A lone leucine sits among glutamates and asparagines near the end of the last helix of this acyl carrier protein from Bacillota. It is a greasy spot in a largely polar, acid-rich site, and the binder facing it is an antibody Fv.

The target sequence: MNNVEMKVVSILKEYSDKKDLSGAQILNNDFRGLGVNSLNFIKIVVAIEEEFDIVFDDSQINYELFGNVQDIVSLVEKELNNKEE

The starting design: VH: DVQLQESGPSLVKPSQTLSLTCSVTGDSKNIIFWSWIRKFPGNRLEYMGYVALFGSTYYNPSLKSRISITRDTSKNQYYLDLNSVTTEDTATYYCANSNLKYWGQGTLVTVSA VL: DIVLTQSPATLSVTPGNSVSLSCRASQSVKRFLHWYQQKSHESPRLLIKAASKLASGIPSRFSGSGSGTDFTLSINSVETEDFGMYFCQQFREMPDTFGGGTKLEIK

Folding the sequences together gives this model.
């Protein structure tokens, strides 16, 4: 796993009720299957924004539309690769 | 604002364990990962590893089983133990958050007989 | 591990002139590269985030460019407070790695 994947997985693991999953199991899981409710989703987003020093657009982050953990990783990588300040 | 401060011995003998403390003050509630980095003589920087708020760790493979990073969240302190040191471990040691935005001032540790 | 090679090792400049510092990665790090300044007896200070984004509180005479394997830090009209060490750091793959640094010194 690369740096973004490892840190996103670790943040999700901190807020998941499924503490025993491996990093690979978390990365390939539906994020709701990790037991993350809407309140903890917000905490996860804030922790990710702090760790990567980024700000997500509200249209990009939606608890009800977000599918899997890899979507979060892709969004973080997109924001980090964005040339716009 | 977040402030970090390293403390510990400045001189350690070969084969002993180097033990350092990082004390964190300020608003750190959203910071999950706390890292150790060292700078060797000659300005080479090495990322050593991190500990997360609830205890998960990452260690640079170059340090293998010699390194341990732990925390005491009640004191807002993070600890580095580096076992079986040699003179090649002489460096300035820094603690930082894992995105390396906030750094401590650094502490020079000399490993010498 | 991804190796970062910085050049030149030392760069002498008269204040008021502009300079460019190079960082090259052994494999693509995309834009996952930071630049730091470190003056004598100080901790590193983040200058440029993610190849080109100016960090908070950093003067606009600093800028960054590049992606993939080739990166440049530019300082327009160097000031006396700018002398010191400059490091690049990749955060694409763990462990994070650093370049060997460029020393910016007065000519």

Binder residues are labelled heavy or light, and numbering runs sequentially along each chain rather than by an antibody scheme. Nothing here is measured in a lab: structures and binding effects alike are a model's predictions.

## Trial 1: heavy F54 and light R31

Heavy F54->D comes with light R31->K. In CDR-H2, the phenylalanine rests against target E14 and hydrogen bonds to it through the backbone. In CDR-L1, the arginine hydrogen bonds to target N81 and lies along N81 and K83.

Predicted binding is far weaker, and the model cannot place the variant reliably. An aspartate beside target E14 plausibly causes repulsion, but this trial cannot separate the replacements.

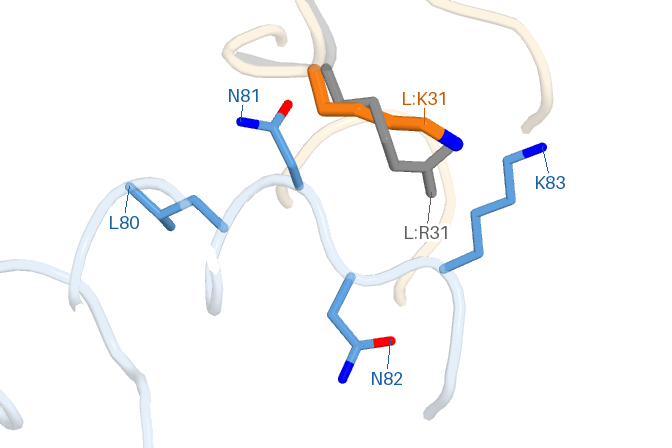
Light R31->K laid onto the earlier pose near target L80, N81, N82 and K83, with the old side chain gray, the new one orange and the target blue. Each close-up shows one of several predicted models, with close polar atoms joined by dashes; the text follows the consensus of the predictions, so the two can differ.

## Trial 2: light F91

Light F91->S replaces a CDR-L3 ring that leans on target L80, the lone leucine. The variant underperforms badly in silico, with no dependable pose. Serine is probably too small and polar to cover the leucine.

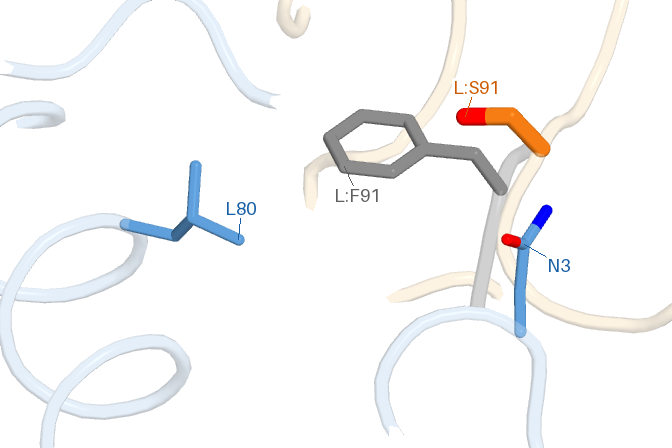
Light F91->S beside target N3 and L80.

## Trial 3: heavy K101

Heavy K101->H changes a CDR-H3 lysine that forms a salt bridge with target D53. By the model, this design is less likely to bind, and its placement is uncertain. Histidine, shorter and mostly neutral, would be a poor partner for the aspartate.

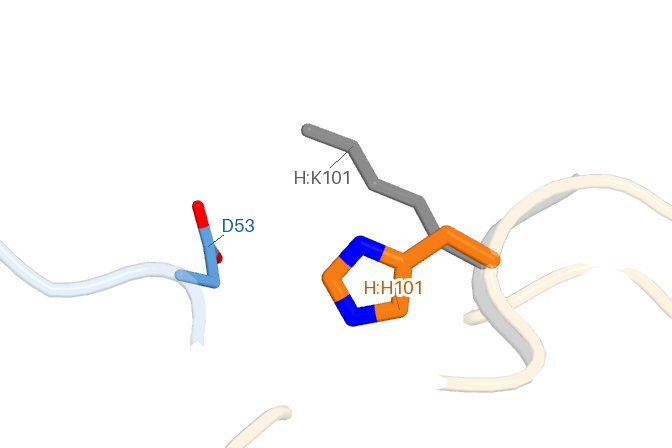
Heavy K101->H beside target D53.

## Trial 4: heavy I31 and A52

Heavy I31->K alters a CDR-H1 residue lying against target E50, while heavy A52->D alters a CDR-H2 residue that grazes target E14. The pair is predicted to be severely damaging, and no convincing complex emerges. Another acid near E14 is a suspect, though the lysine could contribute too.

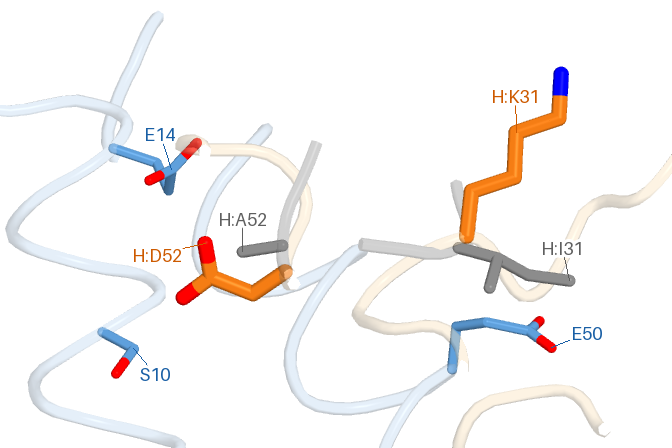
Heavy I31->K and A52->D laid onto the earlier pose, with target S10, E14 and E50.

## Trial 5: heavy F54

Heavy F54->T changes just the ring that sits against target E14, at the position whose backbone also bonds to that glutamate. The result is expected to be a much weaker binder and has no reliable pose. A broad ring can shelter the carbon stem of a glutamate, which a short, branched threonine probably cannot.

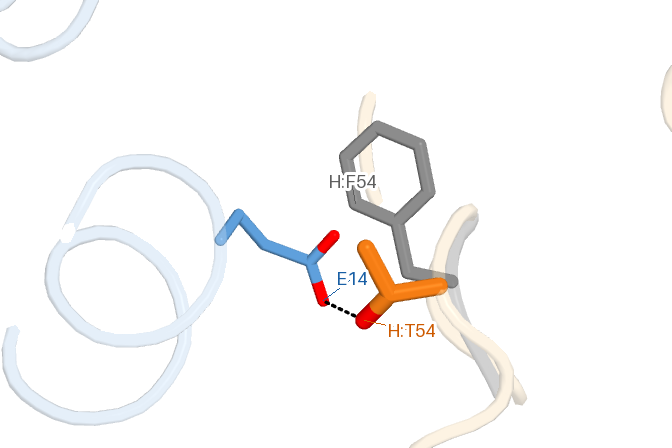
Heavy F54->T next to target E14.

## Trial 6: heavy S98

Heavy S98->G removes a CDR-H3 side chain that hydrogen bonds to target E51. The backbone here bonds to target K7.

The variant outperforms the starting design in silico and becomes the best design so far. Glycine keeps the bond to K7, and neighbouring heavy N99 gains a backbone hydrogen bond to E51. Extra room or flexibility may let the loop's main chain take over from the lost hydroxyl.

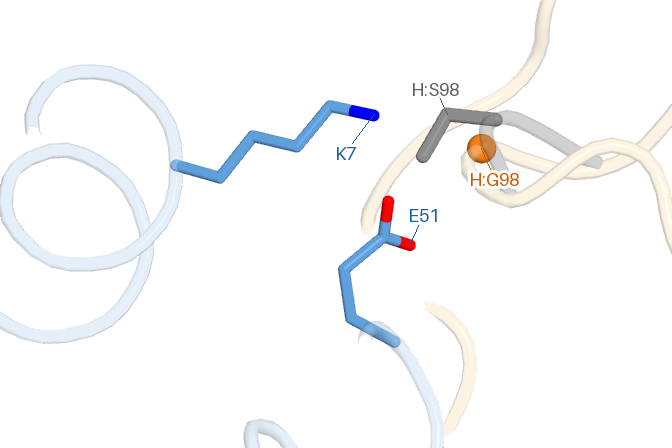
Heavy S98->G with target K7 and E51.

## Trial 7: heavy Y50

Heavy Y50->E puts an acid in place of a CDR-H2 tyrosine that presses against target K7. Predicted binding is much weaker, leaving no trustworthy structure. Although glutamate and lysine look like natural partners, the ring's packing may matter more, and the target is already rich in negative charge.

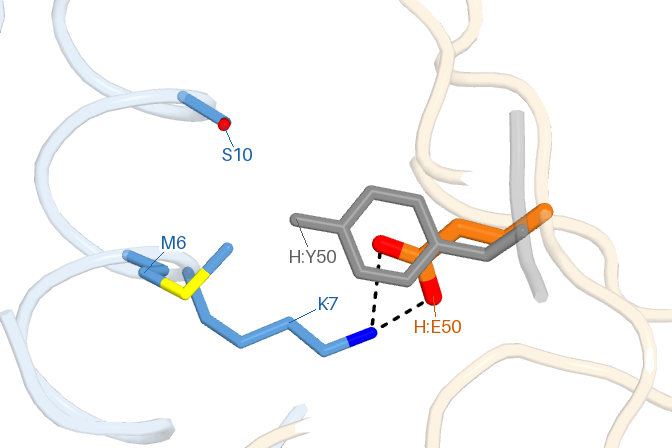
Heavy Y50->E near target M6, K7 and S10.

## Trial 8: light F32

Light F32->V shrinks a CDR-L1 side chain that spans target E77, L80 and N81. The replacement is predicted to be damaging. Valine only brushes N81, and the salt bridge from light K30 to target E77 disappears, although light F91 gains a backbone hydrogen bond to target N3. This spot seems to need reach as well as hydrophobicity.

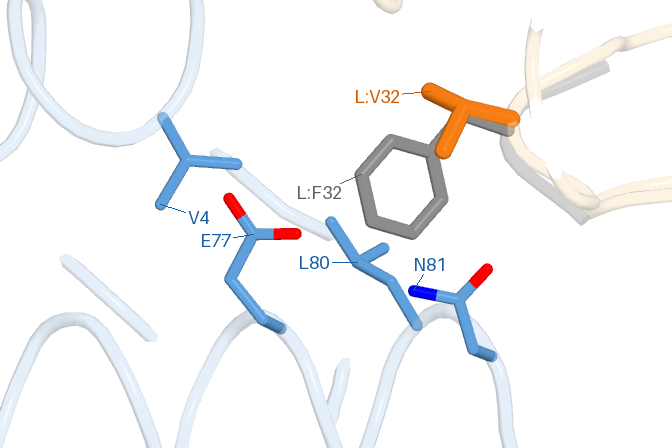
Light F32->V with target V4, E77, L80 and N81.

## Trial 9: heavy F33

Heavy F33->L trims a CDR-H1 residue in contact with target K7, S10, I11 and E51. The model rates this design more likely to bind, so the leucine is carried forward.

It still touches K7 and E51. Meanwhile heavy Y50 now meets target S10 and hydrogen bonds to it, and heavy I32 settles against target E14. The smaller side chain may let its neighbours move closer to the helix.

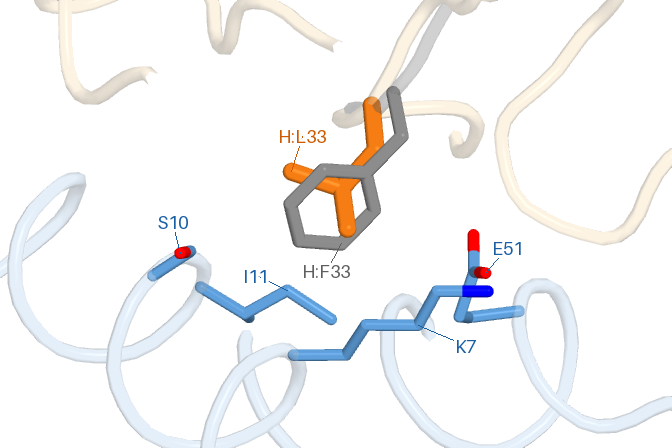
Heavy F33->L among target K7, S10, I11 and E51.

## Trial 10: light R92

Light R92->N replaces a CDR-L3 arginine that forms a salt bridge with target E77 and pairs backbone to backbone with target N3. A far weaker binder is expected, and its position is unresolved. Asparagine could in principle keep the backbone bond, so lost charge and length are the likelier causes.

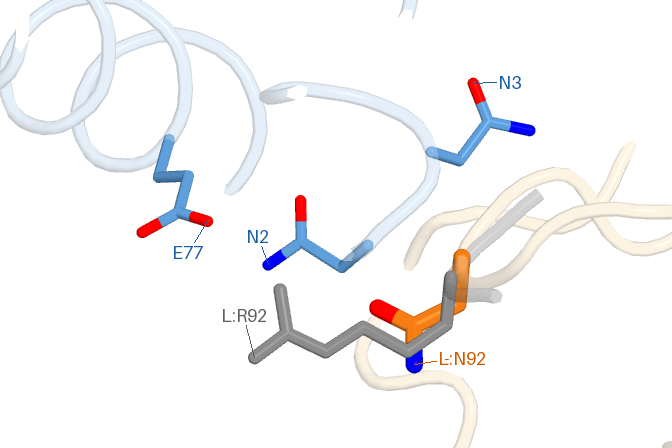
Light R92->N near target N2, N3 and E77.

## Trial 11: heavy A52 and light F91

Heavy A52->P is combined with light F91->Y. The alanine just reaches target E14, and the phenylalanine covers target L80.

In silico, the combination underperforms by a wide margin and yields no credible pose. Proline may distort CDR-H2, or the tyrosine hydroxyl may fit poorly beside the leucine; either or both could be responsible.

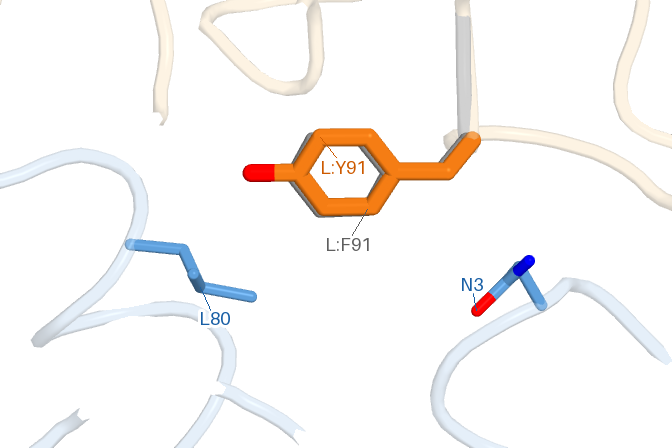
Light F91->Y laid onto the earlier pose, with target N3 and L80.

## Trial 12: heavy A52

Heavy A52->R puts a long, positive side chain where alanine skims target E14. By the model, binding becomes far less likely, with no firm placement. Since the charge should suit E14, lack of space is the more plausible explanation. That would also fit the variants carrying aspartate or proline here.

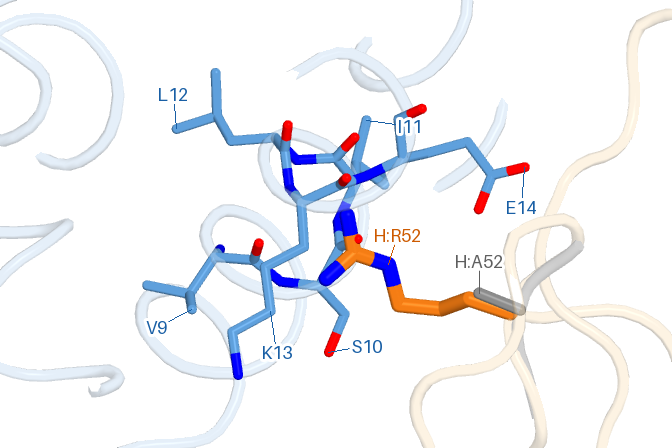
Heavy A52->R laid onto the earlier pose, along target V9 through E14.

## Trial 13: heavy Y102

Heavy Y102->W enlarges a CDR-H3 ring in glancing contact with target E50. The replacement is predicted to be tolerated, with essentially no change, and is not kept. Tryptophan finds no lasting contact, and heavy I32 loses touch with target A47. The position appears to be peripheral.

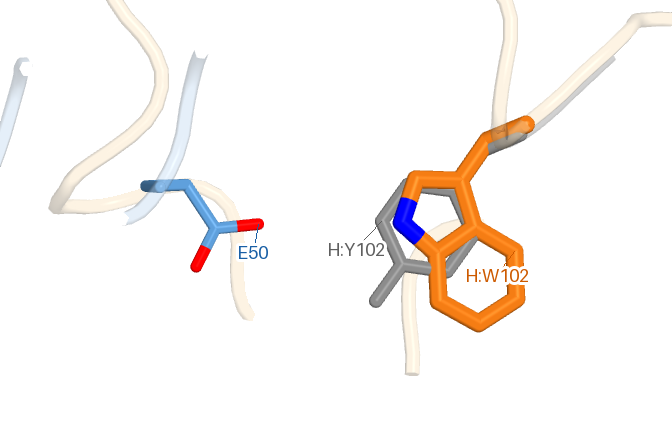
Heavy Y102->W near target E50.

## Trial 14: heavy I31 and S56

Heavy I31->T arrives with heavy S56->T. The isoleucine rests on target E50, while the CDR-H2 serine lightly touches target S10 and K13.

Predicted binding is stronger, and both replacements enter the best design so far. Heavy T56 sits against S10 and hydrogen bonds to target E14 through both backbone and side chain. Heavy T31 only grazes E50, but heavy N30 gains contact there. The bonds to E14 are an appealing explanation, though neither replacement is tested alone.

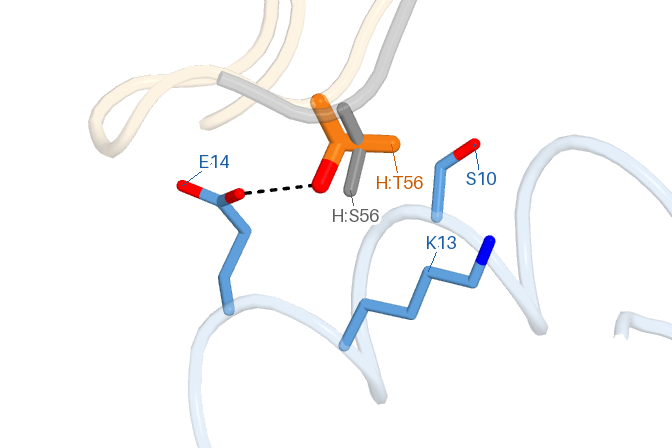
Heavy S56->T with target S10, K13 and E14.

## Trial 15: light R31

Light R31->K now appears by itself. The arginine makes a backbone hydrogen bond to target N81 and lies against N81 and K83, close to the latter's positive charge.

The variant underperforms the best design so far in silico. Lysine still touches N81 but loses the bond and the K83 contact. Light K53 also shifts from target E85 to E84 and gives up its bond to the backbone of target N82. Arginine's contacts seem to outweigh any repulsion from K83.

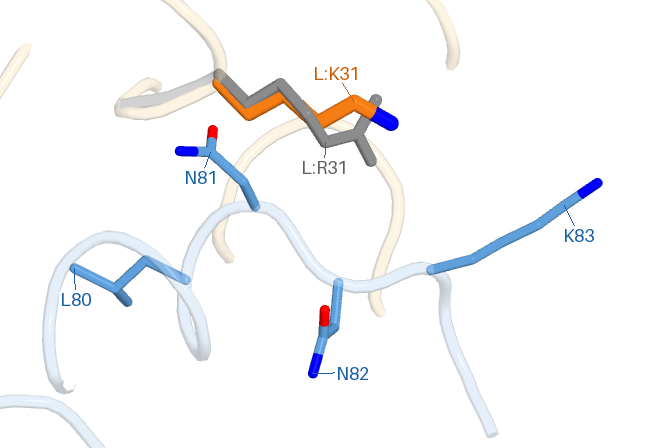
Light R31->K beside target L80, N81, N82 and K83.

## Trial 16: heavy G98 and light E93

Heavy G98->T is paired with light E93->W. The glycine's backbone bonds to target K7, and the CDR-L3 glutamate touches target N2.

This design is expected to be a weaker binder and is set aside. Both contacts survive, threonine adds a hydrogen bond to target E51, and heavy L33 reaches target I11, but light K30 loses its salt bridge to target E77. These mixed changes do not clearly explain the result or single out either replacement.

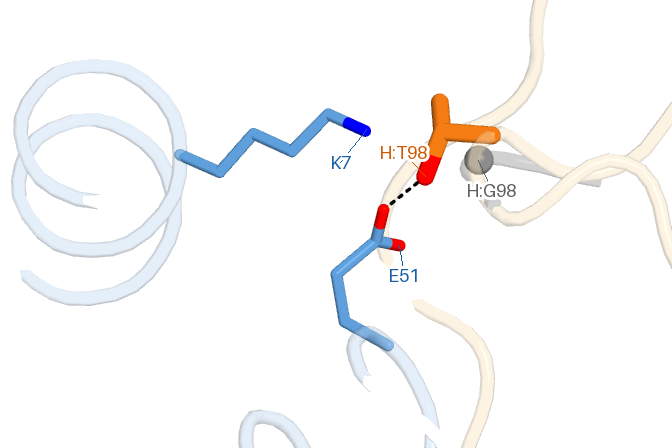
Heavy G98->T with target K7 and E51.

## What this target wants

The overall best is the design from trial 14, carrying heavy I31->T, F33->L, S56->T and S98->G. Its predicted binding is far stronger than the starting design's, and its interface is modelled with confidence.

Its sequence: VH: DVQLQESGPSLVKPSQTLSLTCSVTGDSKNTILWSWIRKFPGNRLEYMGYVALFGTTYYNPSLKSRISITRDTSKNQYYLDLNSVTTEDTATYYCANGNLKYWGQGTLVTVSA VL: DIVLTQSPATLSVTPGNSVSLSCRASQSVKRFLHWYQQKSHESPRLLIKAASKLASGIPSRFSGSGSGTDFTLSINSVETEDFGMYFCQQFREMPDTFGGGTKLEIK

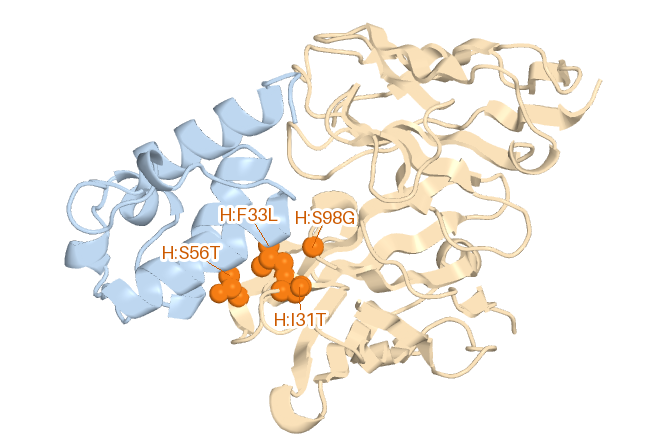
The whole final complex, with the target pale blue, the binder pale orange and side chains that differ from the start as orange spheres.

The predictions favor aromatic rings at light F32 and F91 over target L80, at heavy Y50 against target K7, and at heavy F54 against target E14. They also favor long, positive side chains: heavy K101 and light K49 meet target D53, light K30 and R92 meet target E77, and arginine is preferred to lysine at light 31, beside target N81.

Around target K7, S10, E14 and E51, the model prefers modest side chains between the rings: glycine at heavy 98, leucine at heavy 33 and alanine at heavy 52. Threonine at heavy 56 offers hydrogen bonds to E14, though its benefit is seen only together with heavy T31.

The predictions argue against adding acids to CDR-H2, crowding heavy 52, shrinking the favored rings, or removing the positive charges that face target D53 and E77.